# Tuning a helical minibinder against a response regulator

Our target was a response regulator transcription factor from Gammaproteobacteria, possibly a single domain of it: MDALTRREREILHLLRHQGCRQIATTLAISELTVRKHRANICSKLGLNSTTALIAHAIGLQPNTPAMEAGCL

We began with this minibinder of 82 residues: SSKRRLWKVFLEASRIIDIIIDIIKEKFPGISPETIQKLNKADDDFLEKGYSIILNNVNESVIYKALIEVIDKLIKIAKELQ

The predicted pose of the binder on its target:
């Protein structure tokens, strides 16, 4: 992904199975830094929520407006 | 599979939390950065629980219990803003 940095790609991959605290531990960085990376990834991918980003990472369909992935 | 169903329930619960946080921010547009951090922390804490629930392949009722607990926390934060 030309738009995502190497660290952003690592975090996007880890979001498939880890939350912010776990990712911070795995990468030996602060939780604040992980949240900043998530926000940047969301911006670069045109996603407007952490829920949308997680859906994207695990292969469910993201969208704006409203998440249609995981319809109940 | 049951894990895919757990993911769908988890993401729907997470979306409900997103909506509630958005409503709080809309109702209190001068909200402090400290309160925004409380809201973000409550959201992240729920996400951590959700990953653990899915990893351990637990049933969806545990996700609903976690969602109710987070909603209670969000209501308490909103009451402090009044």

Let's get our bearings at the site. The binder's first helix laid W7 and L11 across a patch formed by target T51, I54, A55, I58 and L60, while binder S14 and D18 hydrogen-bonded to that threonine. From the second helix, Y51 and E48 met the target stretch from L15 to R21, which includes a short loop. Nearby, binder L47 touched target I54, and binder D44 formed salt bridges with target R35 and R38.

All the structures and binding effects that follow came from a structure prediction model, and none from the bench. Each step made replacements in the parent sequence, meaning the best design up to that point.

## The second helix and the target loop

Step 1 was E48N, and the modelled interface deteriorated sharply. The glutamate had rested against target G19 and hydrogen-bonded to the backbone of target C20 and R21. Asparagine is both shorter and uncharged, which together may have weakened that hold, though the model could not place the variant reliably. E48 stayed.

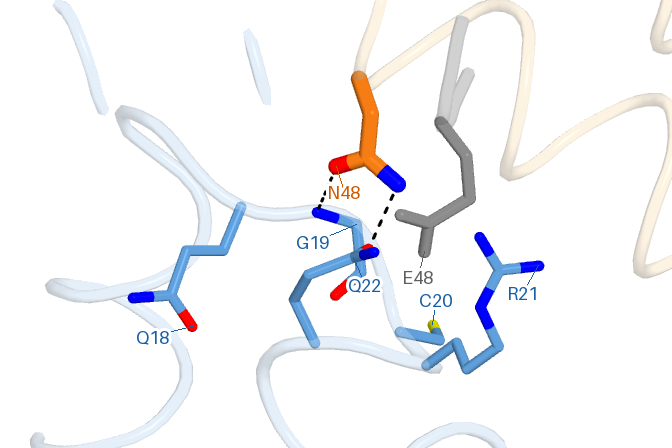
E48N beside target G19, C20 and R21, with the old side chain in gray, the new one in orange and target residues in blue. The close-ups each come from a single predicted structure, whose polar contacts are dashed; the discussion ignores those that don't recur across predictions.

Step 2, Y51R, made the design far less likely to bind, by the model. The tyrosine had lain against target L15, H17, Q18 and G19, hydrogen-bonding to the backbone there. With arginine, no dependable binding arrangement emerged. A flexible, charged chain was presumably a poor substitute for a flat ring, and Y51 was kept.

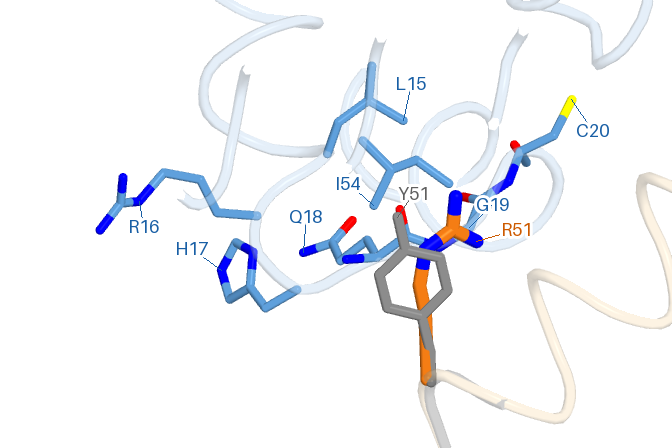
Y51R, laid onto the earlier design's pose, near target L15 to C20 and I54.

With E12Q+Y51F in step 3, the prediction hardly moved, so the parent sequence stood. Binder position 12 had no lasting contact either way. Phenylalanine gave up the backbone hydrogen bonds but settled against target R16, H17, Q18 and I54, suggesting that the ring mattered more than its hydroxyl.

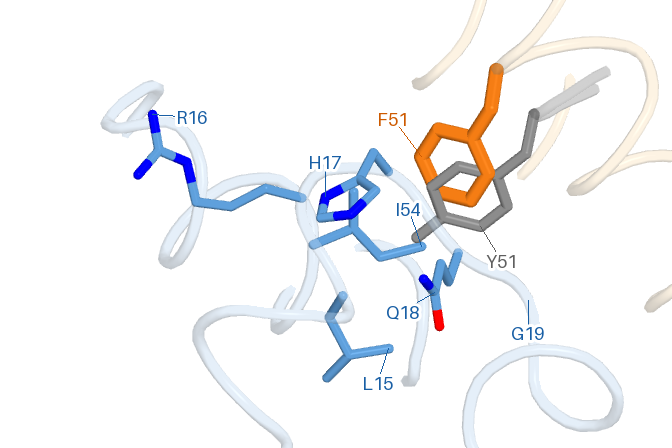
Y51F among target R16, H17, Q18 and I54.

Step 4 combined R4L+L47D+Y51M, and the modelled interface became much worse, leaving the binder's position uncertain. Binder R4 had only grazed target L60. The other replacements put a charge where leucine had covered target I54 and removed the ring from the loop. Either could have been costly, but their effects could not be separated, and all three were dropped.

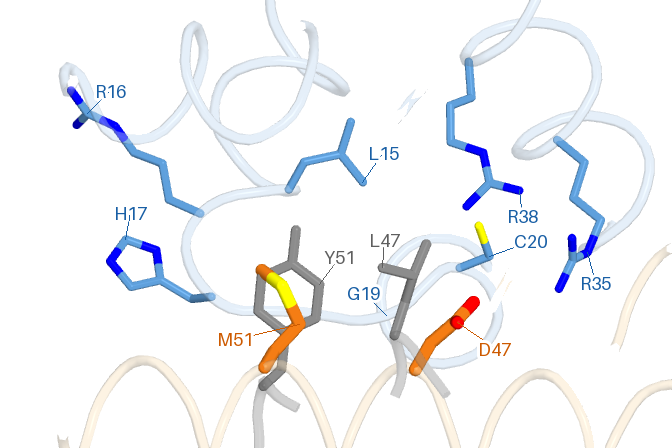
Y51M and L47D near target L15, H17, G19, R35 and R38.

## The first helix and target T51

In step 5, K8R+R15A+D18E improved the modelled interface. Binder E18 kept the aspartate's hydrogen bond to target T51, added one to its backbone and nestled against it, plausibly thanks to the extra methylene. Binder A15, like the arginine before it, just brushed that threonine. Binder R8 came within grazing distance of target L60, Q61 and T64, and binder R4 settled onto that leucine. No replacement could claim the gain alone, and all three entered the parent sequence.

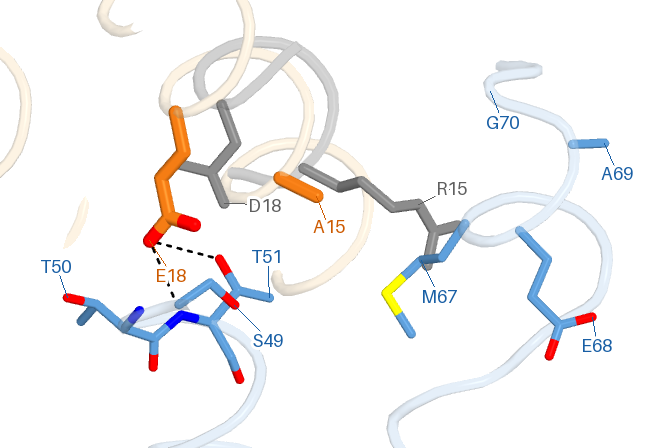
D18E and R15A beside target S49, T50 and T51.

## From target L15 to Q22

R4F+Y51L, in step 6, left the design far less likely to bind, by the model, and was discarded. Binder R4 had leaned on target L60, and binder Y51 on target R16, H17 and Q18. The variant had no trustworthy placement. If position 51 was responsible, being hydrophobic was not enough there.

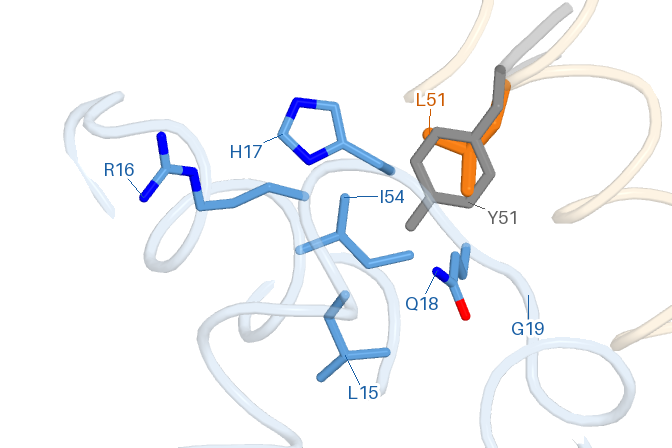
Y51L next to target L15 to G19 and I54.

Step 7 brought K41E+Y51D and a steep deterioration of the modelled interface. Binder K41 had sat near target R21, another positive charge, so reversing it might seem helpful. But aspartate at binder position 51 offered the loop a small charged group instead of a broad ring, which may have overwhelmed any benefit. The model found no convincing complex, and neither replacement was kept.

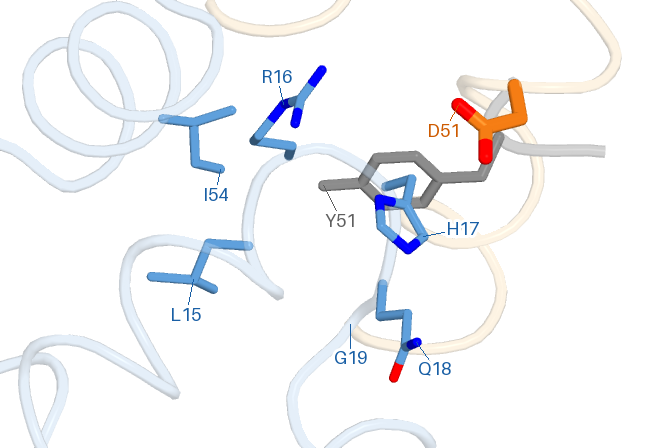
Y51D facing target L15 to G19 and I54.

For E48K in step 8, predicted binding became much less likely. In this parent sequence, the glutamate formed a salt bridge with target R21 and touched target Q22. Lysine kept only the latter contact, and binder L47 came away from target I54. A positive charge probably sat poorly beside the arginine, and E48 remained.

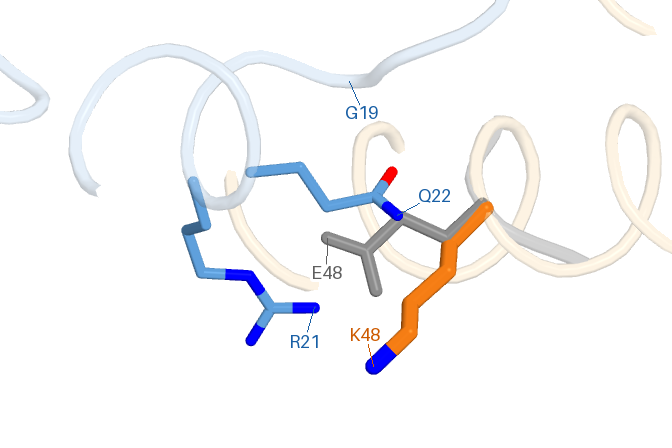
E48K near target G19, R21 and Q22.

Step 9, E48Q+Y64V, left the modelled interface about level and was not adopted. Glutamine also lost the salt bridge while still touching target Q22, and the backbone of binder A15 gained a hydrogen bond to target T51. Position 64, on the binder's third helix, made no steady contact. So the charge at binder position 48 appeared dispensable here, given a polar side chain of the same length.

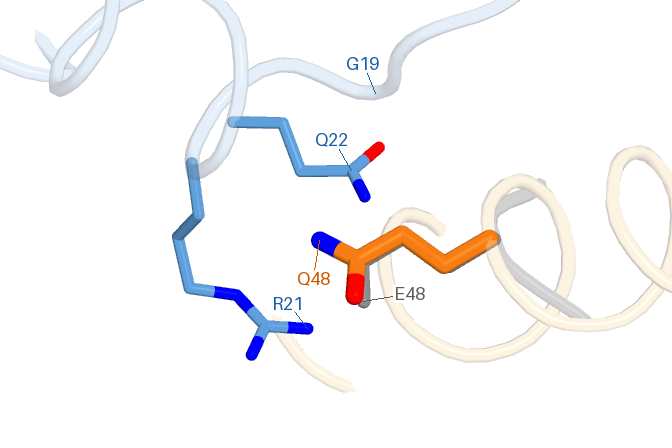
E48Q alongside target G19, R21 and Q22.

## The patch around target T51 and I54

Step 10 was S14L alone, and the modelled interface improved. Serine's hydrogen bond to target T51 gave way to leucine packing against the same residue. Binder A15 also closed onto it, and binder L47 reached target G19. Threonine carries a methyl as well as a hydroxyl, and covering it was apparently worth more than that hydrogen bond. L14 joined the parent sequence.

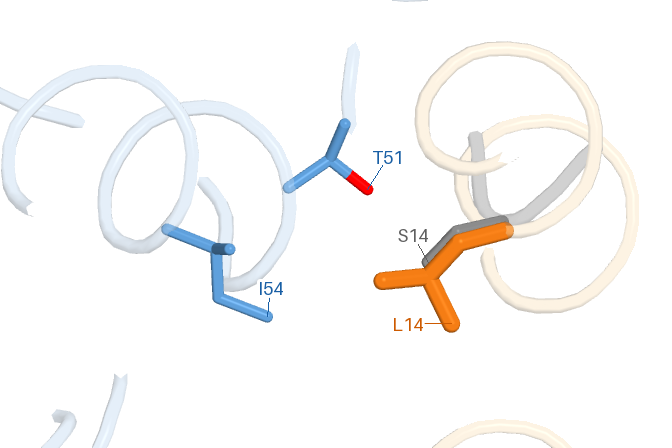
S14L beside target T51 and I54.

## The loop and the target's arginines

E48D+Y51F made the design far less likely to bind in step 11, by the model, and was set aside. Where glutamate had touched target Q22, aspartate met target G19, bonded to the backbone of target C20 and paired with target R21. Phenylalanine lost the hydrogen bond to target L15 but stayed on the loop. Binder D44 traded backbone bonds at target C20 and R21 for salt bridges with target R35 and R38. These contacts did not explain so large a drop.

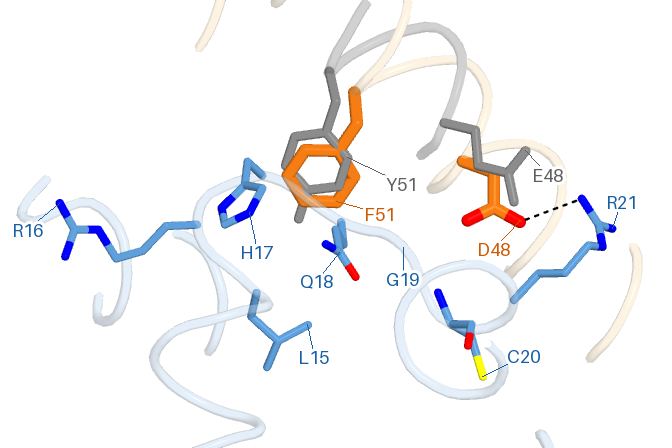
Y51F and E48D along target L15 to R21.

Step 12 took Y51F by itself, with no appreciable change in the prediction. The ring still lay on target R16, H17 and Q18, and only the hydrogen bond to target L15 disappeared. Losing the hydroxyl therefore could not, alone, account for the previous step. The parent sequence kept tyrosine.

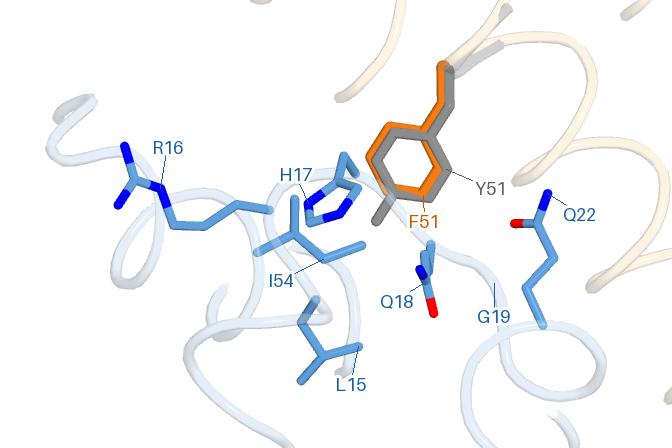
Y51F with target L15, R16, H17 and Q18.

In step 13, K41Q+E48D was about as likely to bind as the parent sequence, by the model, and did not replace it. Aspartate bonded to the backbone of target C20 and R21, and binder D44 again switched to target R35 and R38. Glutamine removed a positive charge near target R21 and merely skimmed target E31. Aspartate's effect thus seemed to depend on the replacement accompanying it.

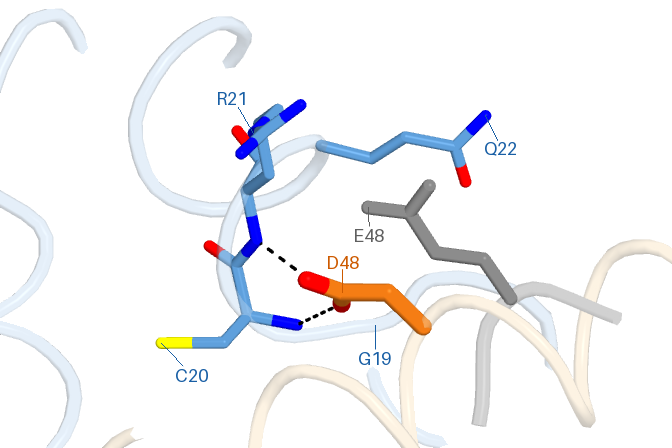
E48D near target G19, C20, R21 and Q22.

## Between target R38, T50 and I54

Step 14 introduced D43K+L47I, and the design became more likely to bind, by the model. Binder D43 had scarcely reached target R35, whereas lysine hydrogen-bonded to target T50, despite lying near the positive target R38. Isoleucine held on to target I54 and let go of target G19. On the first helix, binder L14 and E18 also engaged target T50, through packing and hydrogen bonds respectively. That fuller grip may have outweighed contacts lost elsewhere. The credit belonged to the pair, and both were carried forward.

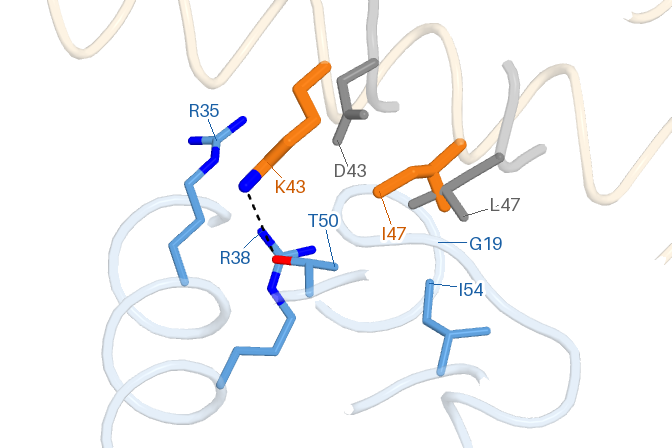
L47I and D43K among target R35, R38, T50 and I54.

## The target loop and the rim of the site

With E48Y in step 15, the modelled interface deteriorated. By now the glutamate was hydrogen-bonding to the backbone of target C20, R21 and Q22, and forming a salt bridge with that arginine. Tyrosine only rested against target R21 and Q22. Backbone amides at the start of a helix welcome a compact hydrogen-bond acceptor, a role the bulky ring probably could not fill. E48 was retained.

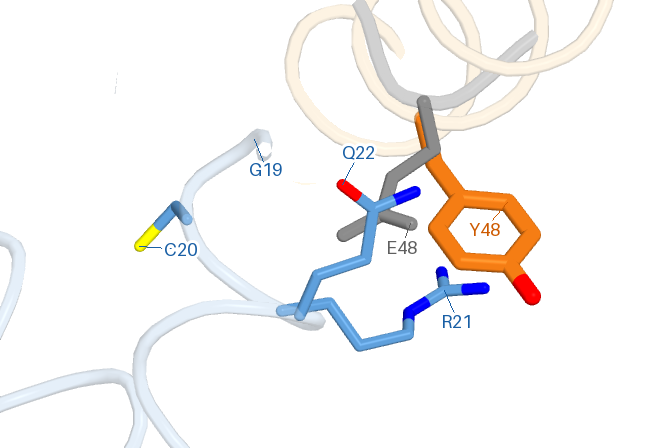
E48Y beside target G19 to Q22.

Step 16, W7F+R8K+E48L, lowered the predicted chance of binding greatly, and no reliable complex formed in the model. Binder W7 had covered target I58, and binder R8 had touched target L60. Both became smaller, while leucine could offer none of the glutamate's polar bonds. That loss was a plausible cause, though not an isolated one. None of the three was kept.

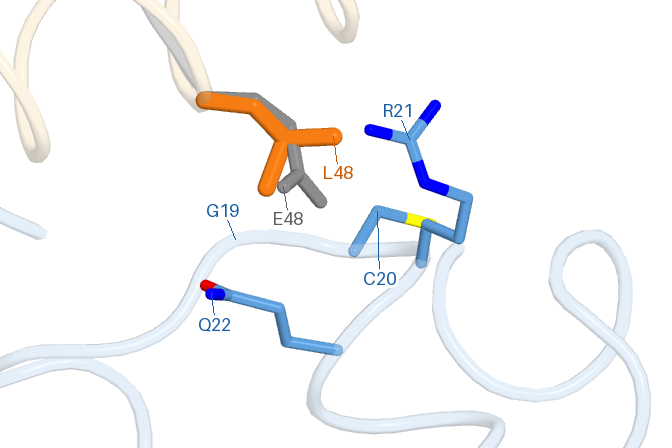
E48L, laid onto the earlier design's pose, near target G19 to Q22.

E12S in step 17 made no real difference to the modelled interface. Neither side chain engaged the target consistently, as with glutamine earlier, and the parent sequence was unchanged.

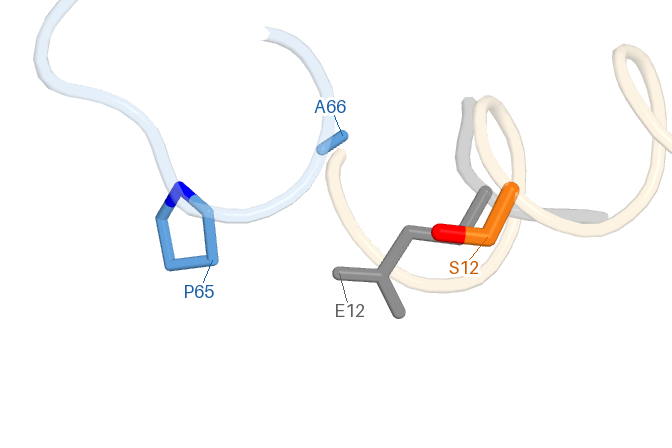
E12S with target P65 and A66.

Step 18 combined K38E+K41Q+Y51F, and the prediction held steady, so these were not adopted. Binder position 38 stayed out of the interface, and binder Q41 hydrogen-bonded to target R35. Phenylalanine again gave up the bond to target L15 while lying against the loop and target I54.

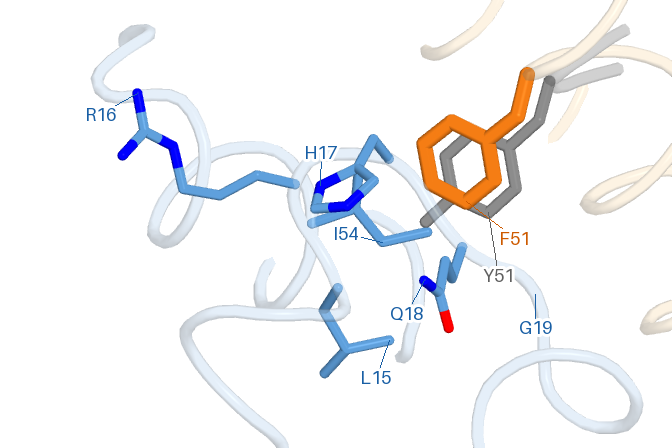
Y51F against target R16 to G19 and I54.

## The whole interface

The best design came from step 14 and carried K8R+S14L+R15A+D18E+D43K+L47I. By the model, it was far more likely to bind than the starting design, and its interface was predicted with confidence.

Its sequence was: SSKRRLWRVFLEALAIIEIIIDIIKEKFPGISPETIQKLNKAKDDFIEKGYSIILNNVNESVIYKALIEVIDKLIKIAKELQ

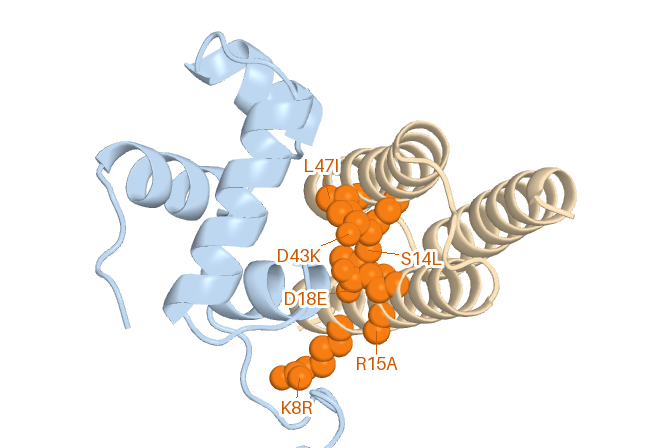
The whole final complex, with the target in pale blue, the binder in pale orange and side chains that differ from the start as orange spheres.

So what did this target want? Around target T50 and T51, the predictions favored leucine over serine at binder position 14. They also favored designs with long hydrogen-bonding side chains there, binder E18 and K43, although each arrived with other replacements. Binder W7, L11 and I47 covered the target's hydrophobic patch, and binder D44 paired with target R35 and R38, but none of these was tested alone.

At the target loop, the predictions favored an aromatic ring at binder position 51, either tyrosine or, in most settings, phenylalanine. At binder position 48 they favored an acceptor for the target backbone, with glutamate the most dependable, glutamine tolerated and aspartate sensitive to context. They disfavored every design with a nonaromatic residue at binder position 51, the pairing E48D+Y51F, and designs with asparagine, lysine, tyrosine or leucine at binder position 48.